Designing a nanobody against general transcription factor IIH subunit 5

The surface this nanobody covers on general transcription factor IIH subunit 5 is made of beta strands and nearby loops, with a mix of hydrophobic, polar and charged side chains.

Target sequence: MVNVLKGVLIECDPAMKQFLLYLDEANALGKKFIIQDIDDTHVFVIAELVNVLQERVGELMDQNAFSLTQK

Starting nanobody: QVQLQESGGGLVQAGGSLRLSCAASGSISSDYLATWYRQAPGKQREWVATMDFEGTPYYASSVEGRFTLSRDNAKNTVYLQMNSLKPEDTAVYYCNLNEDYVQYWGQGTQVTVSS

Structure prediction before any mutation:
């Protein structure tokens, strides 16, 4: 076992799950991060990318919240 | 080429136990994500349990405390021990192995729990 692929199980609501699928399809992190789409509320993600994903999701959610308040 | 064979399904009374096996044949490493799903007639496929690359198990809330995942790397076999079975556990159980983003599926094994 030389190249161990490490993953983390992510539990989230269905809306966030769809958002994560979108980010993976759009290659928003520059590489694929989803190892396995398990069900509507679970996804298995590459462990080394979890922090980057959390930051990117946080940035996009702040932008969306800011946009909504400006209207 | 890797093929999966599920076994251990059958008819059992409520409160009983069954042990499902998922045996992989062919050249496969021990670096795979192992997942059990189940599907009852007229319902969506439901996640049951996943064992990660390091052997850590995760369970759906509906089965936690009653089902136990394990694996035997020497036999390339994953087991699902199902205790305290309920009629609601009646389904076809499918084994899925994900090795380096390649997913392998078994044909499924029927589990029927009578009341």
């Amino acid at each position: 076992m030389v190249n161990v692929l490490k993953g983390v199980l992510i539990e989230c609501d269905p809306a966030m799950k769809q958002f994560l699928l979108y980010l993976d399809e759009a290659n928003a992190l520059g590489k694929k991060f989803i190892i396995q789409d398990i069900d509507d509320t679970h996804v298995f993600v590459i462990a080394e990318l979890v922090n980057v994903l959390q930051e990117r999701v946080g940035e996009l959610m702040d932008q969306n919240a800011f946009s909504l308040t400006q209207k | 080429q890797v093929q999966l064979q599920e076994s251990g399904g059958g008819l059992v009374q409520a409160g009983g136990s069954l042990r499902l096996s998922c045996a992989a044949s062919g050249s496969i490493s021990s670096d795979y994500l192992a997942t059990w799903y189940r599907q009852a007639p007229g319902k969506q496929r439901e996640w049951v349990a996943t064992m990660d690359f390091e052997g850590t198990p995760y369970y759906a809330s509906s089965v936690e405390g009653r089902f136990t995942l394990s694996r035997d790397n020497a036999k390339n076999t994953v087991y699902l021990q199902m205790n305290s079975l309920k009629p609601e556990d009646t389904a076809v159980y499918y084994c899925n192995l994900n090795e380096d983003y390649v997913q392998y599926w078994g044909q499924g094994t029927q589990v029927t729990v009578s009341s």

All structures and effects on binding here are computational predictions, not measurements. Numbering runs sequentially along each chain, and residues belong to the binder unless marked as the target's. Each variant is made from and compared with the parent, the best design so far.

Problem: Does T50L, in CDR2, leave the target bound more firmly than the parent does?

Solution: Yes, more firmly, the prediction says. Thr50 only grazes target Ile38, whereas leucine packs against target Ile38 and Phe44. Covering this hydrophobic pair probably outweighs the loss of Tyr37's hydrogen bond to the backbone of target Ile38. T50L is carried forward.

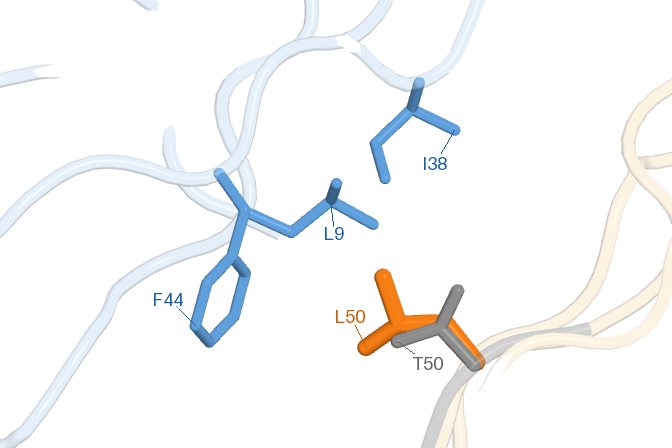
T50L, with the old side chain gray, the new one orange, and target Leu9, Ile38 and Phe44 blue. Each close-up shows one of several predicted models, with close polar atoms joined by dashes; the text follows the consensus of the predictions, so the two can differ.

Problem: What does T35N, in CDR1, do to affinity?

Solution: It raises predicted affinity. Thr35 hardly reaches target Gln36, but the longer asparagine hydrogen-bonds to it. Gln103 also bonds to that glutamine, while Tyr37 leaves it for the backbone of target Ile38. Amides both donate and accept hydrogen bonds, which may suit this network. This variant becomes the parent.

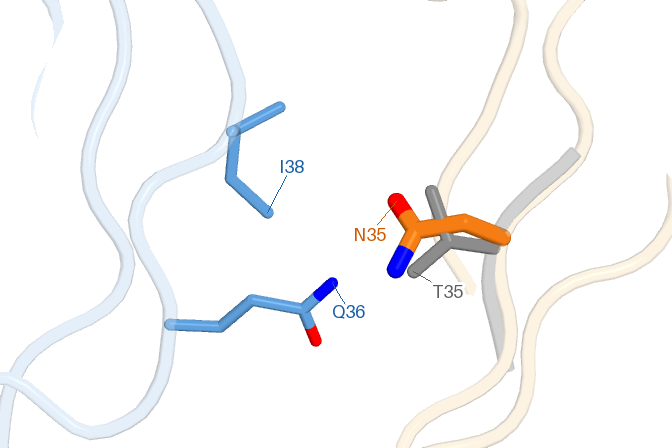
T35N beside target Gln36 and Ile38.

Problem: Does N98G, in CDR3, push affinity up or down?

Solution: Down, as modelled. Asn98 hydrogen-bonds to target Gln36 and the backbone of target Ile35. Glycine, lacking a side chain, makes neither bond, and Asn35 also loses its bond to target Gln36. The thinner network likely explains the decline, and Asn98 stays.

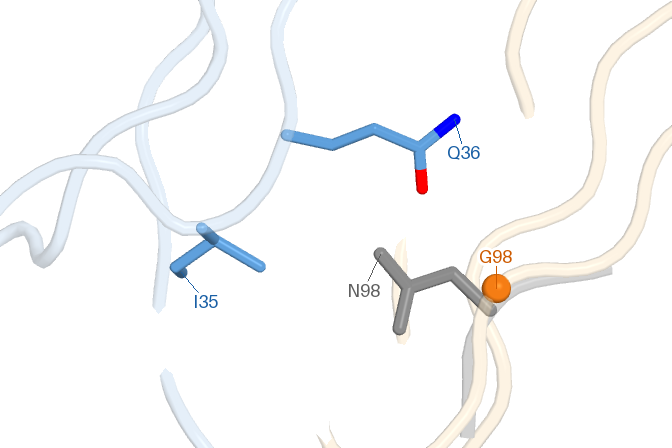
N98G beside target Ile35 and Gln36.

Problem: Is V102E, in CDR3, expected to increase affinity?

Solution: No, little change is expected. Neither valine nor glutamate keeps a lasting contact with the target, so the new charge apparently has nothing to act on. The parent stands.

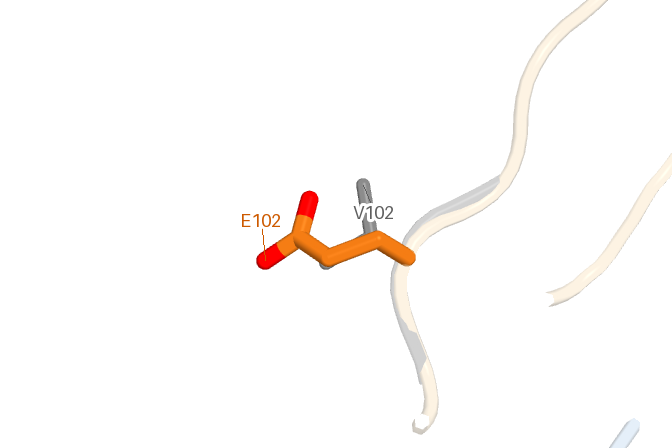
V102E, with no target residue near enough to draw.

Problem: Predict the consequence of L33M+E54D+G55E, spanning CDR1 and CDR2, for target engagement.

Solution: Stronger engagement is predicted. Met33 lies against target Gln36 and Phe44 as leucine did, and position 55 still has no steady partner. Glu54 only packed against target Lys6, but Asp54 adds a salt bridge. Asp52 and Thr56 also bond to that lysine, and Asp52 to the backbone of target Gly7, though Trp47 and Phe53 lose some packing. The lysine contacts plausibly help, but this variant alone cannot apportion credit. All three mutations are kept.

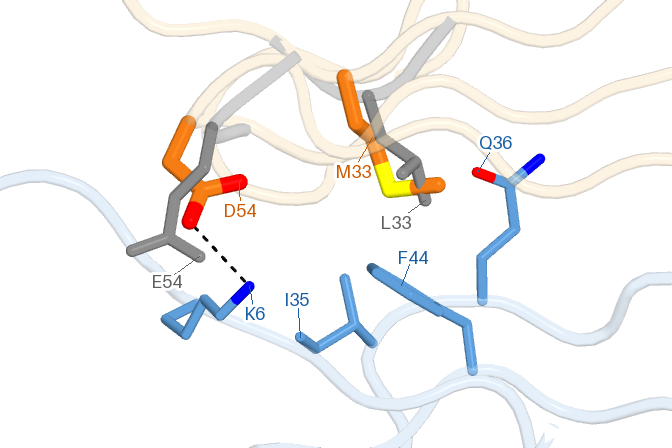
L33M+E54D with target Lys6, Ile35, Gln36 and Phe44.

Problem: Would dropping L50Y from the panel mean missing a better binder?

Solution: No, predicted binding declines sharply. Leu50 rests on target Ile38 and Phe44, while the tyrosine variant cannot be placed reliably on the target. Its ring may be too bulky, though there are no contacts to confirm this. Leu50 stays.

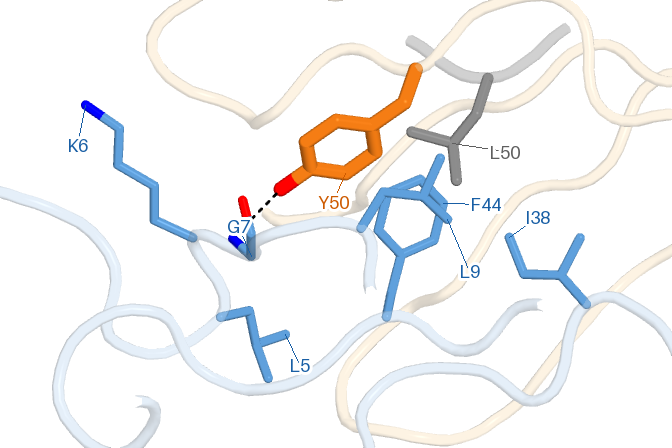
L50Y with nearby target residues, including Leu9, Ile38 and Phe44.

Problem: Does T56D, in CDR2, hold the target more firmly than the parent?

Solution: No, less firmly in the prediction. Thr56 hydrogen-bonds to target Lys6, but aspartate makes no stable contact despite its complementary charge. Asp52's salt bridge also goes, as do the contacts of Met33 and Asn35 with target Gln36. Another acid may overcrowd an already negative loop. Thr56 is retained.

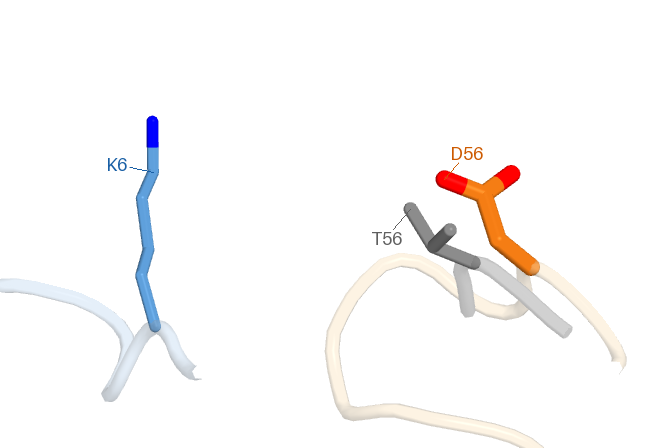
T56D beside target Lys6.

Problem: What does F53Y, in CDR2, do to affinity?

Solution: Nothing meaningful; computed affinity holds steady. The ring trades target Leu5 and Ile35 for target Val4 and Lys6, and Asp52 loses its salt bridge. The new packing perhaps offsets the losses. The parent is unchanged.

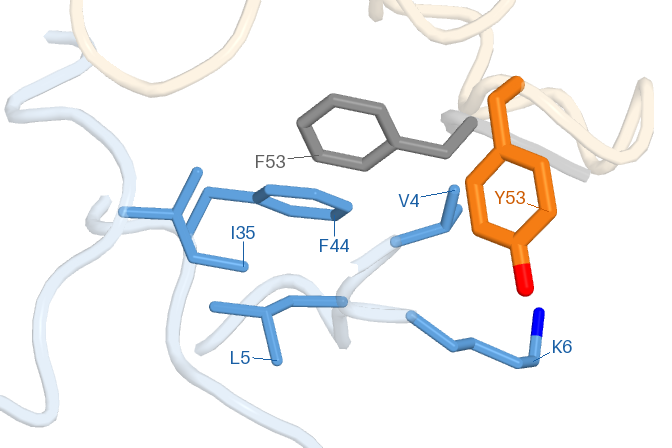
F53Y with target Val4, Leu5, Lys6, Ile35 and Phe44.

Problem: Which way does L50Y+Y58V+N96S, in CDR2 and CDR3, push affinity?

Solution: Far down, by prediction. In the parent, Leu50 and Tyr58 cover hydrophobic strand residues and Asn96 bonds to target Gln36. The variant yields no trustworthy arrangement to compare. L50Y alone fares similarly, so the cost of the other mutations is unknown. None is kept.

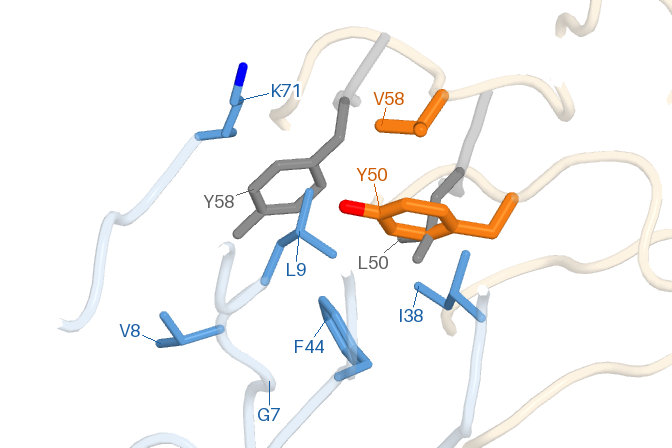
L50Y+Y58V with target residues including Leu9, Ile38, Phe44 and Lys71.

Problem: Is L50F expected to increase affinity?

Solution: No, a large decrease is expected. Phenylalanine still packs against target Ile38 and Phe44, but its neighbors shift. Despite some new packing, Trp47 leaves target Leu9, Asn35 loses its bond to target Gln36, and Asp52 loses its salt bridge. Together with tyrosine's result, this suggests that an aromatic ring fits poorly here. Leucine remains.

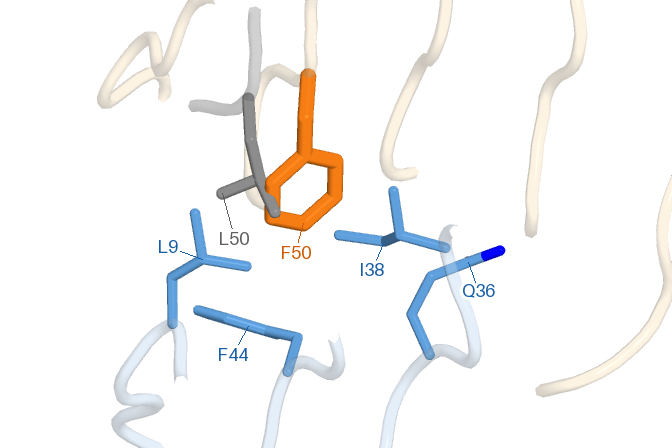
L50F with target Leu9, Gln36, Ile38 and Phe44.

Problem: Predict how N96Q, in CDR3, affects target engagement.

Solution: Probably no change in modelled engagement. The longer amide still hydrogen-bonds to target Gln36, although Asn35 and Gln103 stop doing so. The contacts do not explain why those losses cost so little. Asn96 stays.

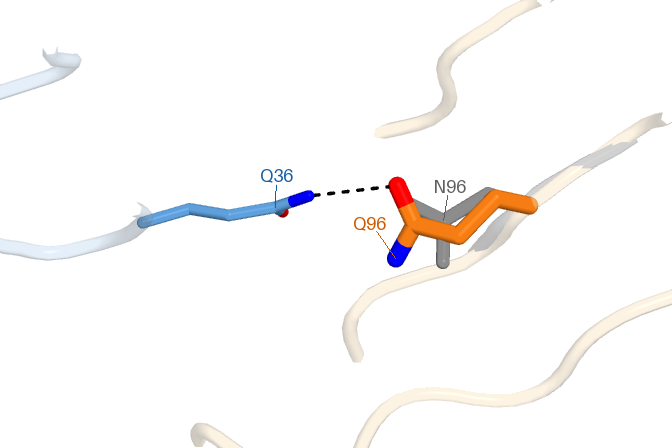
N96Q beside target Gln36.

Problem: Would skipping D31I+N35A+Y58I, in CDR1 and CDR2, mean missing a better binder?

Solution: No, computed binding falls steeply. Position 31 loses its faint touch on target Val4, and Ala35 cannot bond to target Gln36. Tyr58 spanned target Leu9, Phe44 and Lys71, whereas isoleucine reaches only the leucine. Phe53 and Thr56 lose contacts too, and new packing by Tyr32 and Met33 apparently cannot compensate. No single mutation can be blamed, and the parent stands.

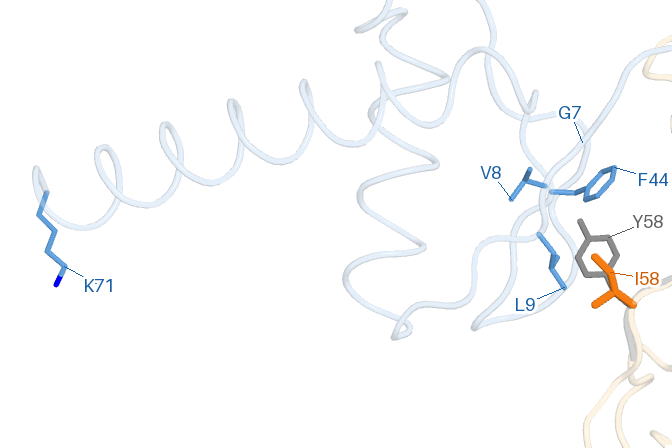
Y58I with target Gly7, Val8, Leu9, Phe44 and Lys71.

Problem: Does D31Y, in CDR1, leave the target more firmly bound?

Solution: No, about as firmly, according to the prediction. Asp31 just brushes target Val4, while tyrosine packs against target Val4 and Leu5 and hydrogen-bonds to the latter's backbone. Why these additions bring no gain is unclear. Asp31 is retained.

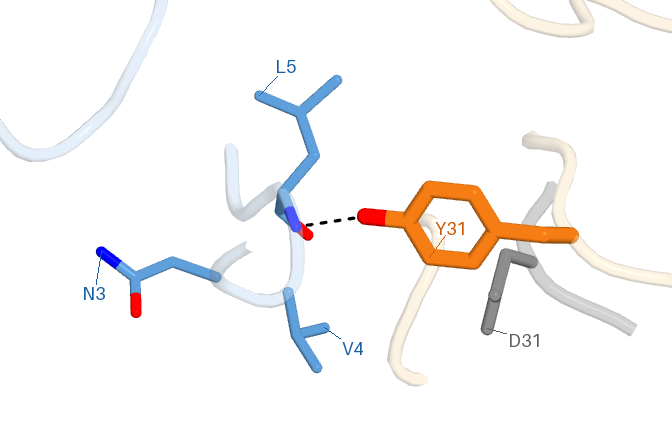
D31Y beside target Asn3, Val4 and Leu5.

Problem: What does N35D+N96Y+Y101F, in CDR1 and CDR3, do to affinity?

Solution: It greatly lowers predicted affinity. Tyr96 keeps a hydrogen bond to target Gln36 and Tyr37 switches back to it, but positions 35, 98 and 103 lose theirs. Phe101 holds target Ile35 while giving up target Leu5 and Lys32. Either disruption could contribute, and none of the mutations is adopted.

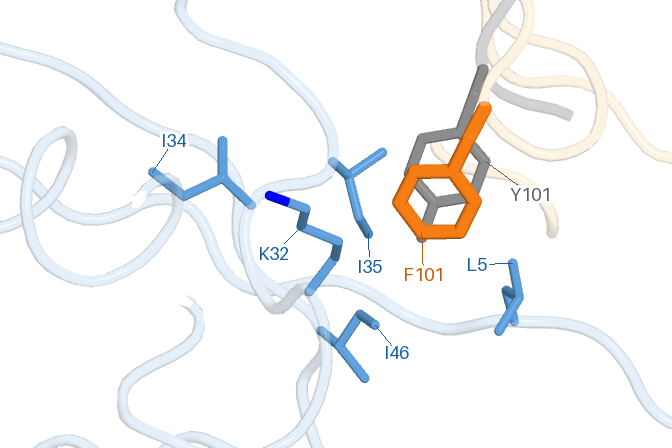
Y101F with target Leu5, Lys32, Ile34, Ile35 and Ile46.

Problem: Does D31N+L50N+F53V move affinity up or down?

Solution: Far down, as computed. Asn31 packs against target Val4, but polar Asn50 scarcely meets target Ile38 and Phe44, and the small Val53 leaves target Leu5 and Ile35 for target Val4. Lost hydrophobic cover is a likely cause, though each mutation's share is unknown. The parent stays.

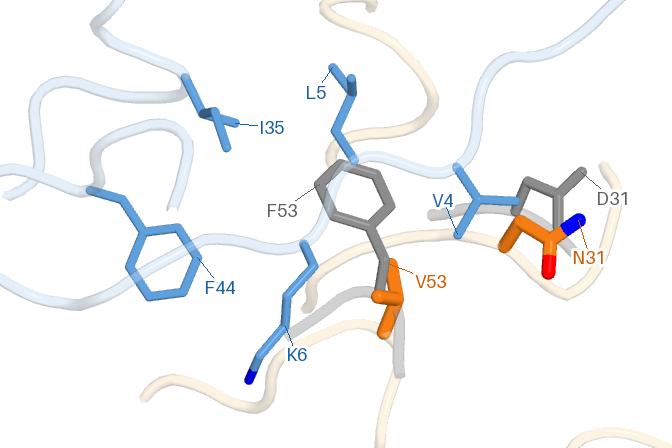
D31N+F53V with target Val4, Leu5, Lys6, Ile35 and Phe44.

Problem: Is F53L+Y101D+Q103S, in CDR2 and CDR3, expected to increase affinity?

Solution: No, a steep decrease is expected. Both rings that covered target Leu5 and Ile35 are gone: Leu53 reaches only target Val4, and Asp101 finds no steady partner. Ser103 loses target Gln36, and Asp52, Tyr58 and Asn98 also shed contacts. These effects cannot be separated, and the variant is set aside.

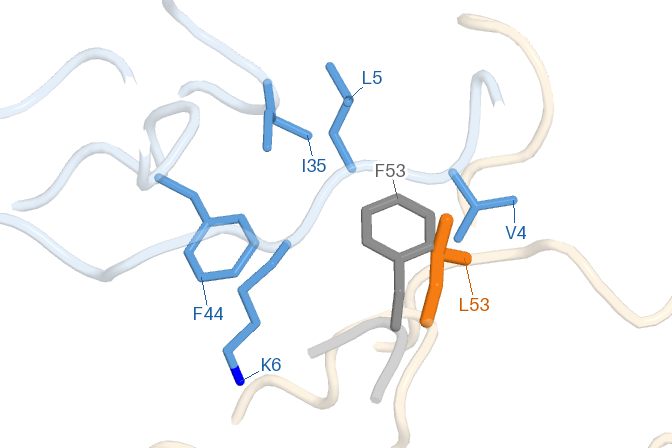
F53L with target Val4, Leu5, Lys6, Ile35 and Phe44.

Problem: Predict the consequence of D54E, in CDR2, for target engagement.

Solution: Weaker engagement is predicted. Glutamate still lies against target Lys6 but forms no salt bridge. Asp52 loses its bonds to target Lys6 and Gly7, and Asn35 its bond to target Gln36. This reversal isolates one mutation of L33M+E54D+G55E and suggests that the shorter acid places its charge better. Asp54 stays.

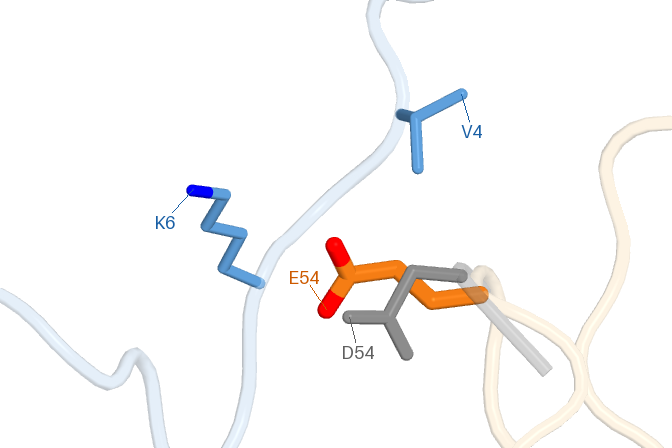
D54E beside target Val4 and Lys6.

The best design overall carries L33M+T35N+T50L+E54D+G55E and is predicted to bind far better than the start, with a confidently modelled interface.

Final sequence: QVQLQESGGGLVQAGGSLRLSCAASGSISSDYMANWYRQAPGKQREWVALMDFDETPYYASSVEGRFTLSRDNAKNTVYLQMNSLKPEDTAVYYCNLNEDYVQYWGQGTQVTVSS

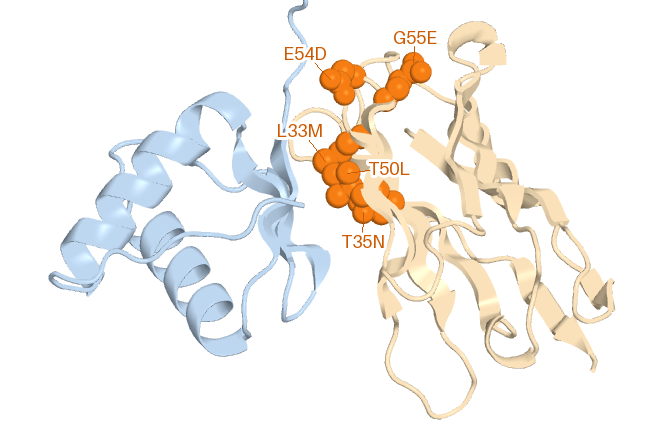
The final complex, with the target pale blue, the binder pale orange, and side chains that differ from the start as orange spheres.

The predictions favor hydrophobic cover over target Leu9, Ile38 and Phe44, supplied by leucine at position 50 alongside Met33, Trp47 and Tyr58. Around target Gln36 they favor amides at positions 35, 96, 98 and 103, with the clearest evidence for Asn35 and Asn98. Target Lys6 is best met by the short acid Asp54, accompanied by Asp52 and neutral Thr56. Aromatic rings at 53 and 101 appear to suit the patch around target Leu5 and Ile35, though they are removed only in combined variants. Positions 31 and 102 tolerate the single mutations tried. The changes to avoid are an aromatic or small polar residue at 50, glycine at 98, glutamate at 54 and aspartate at 56.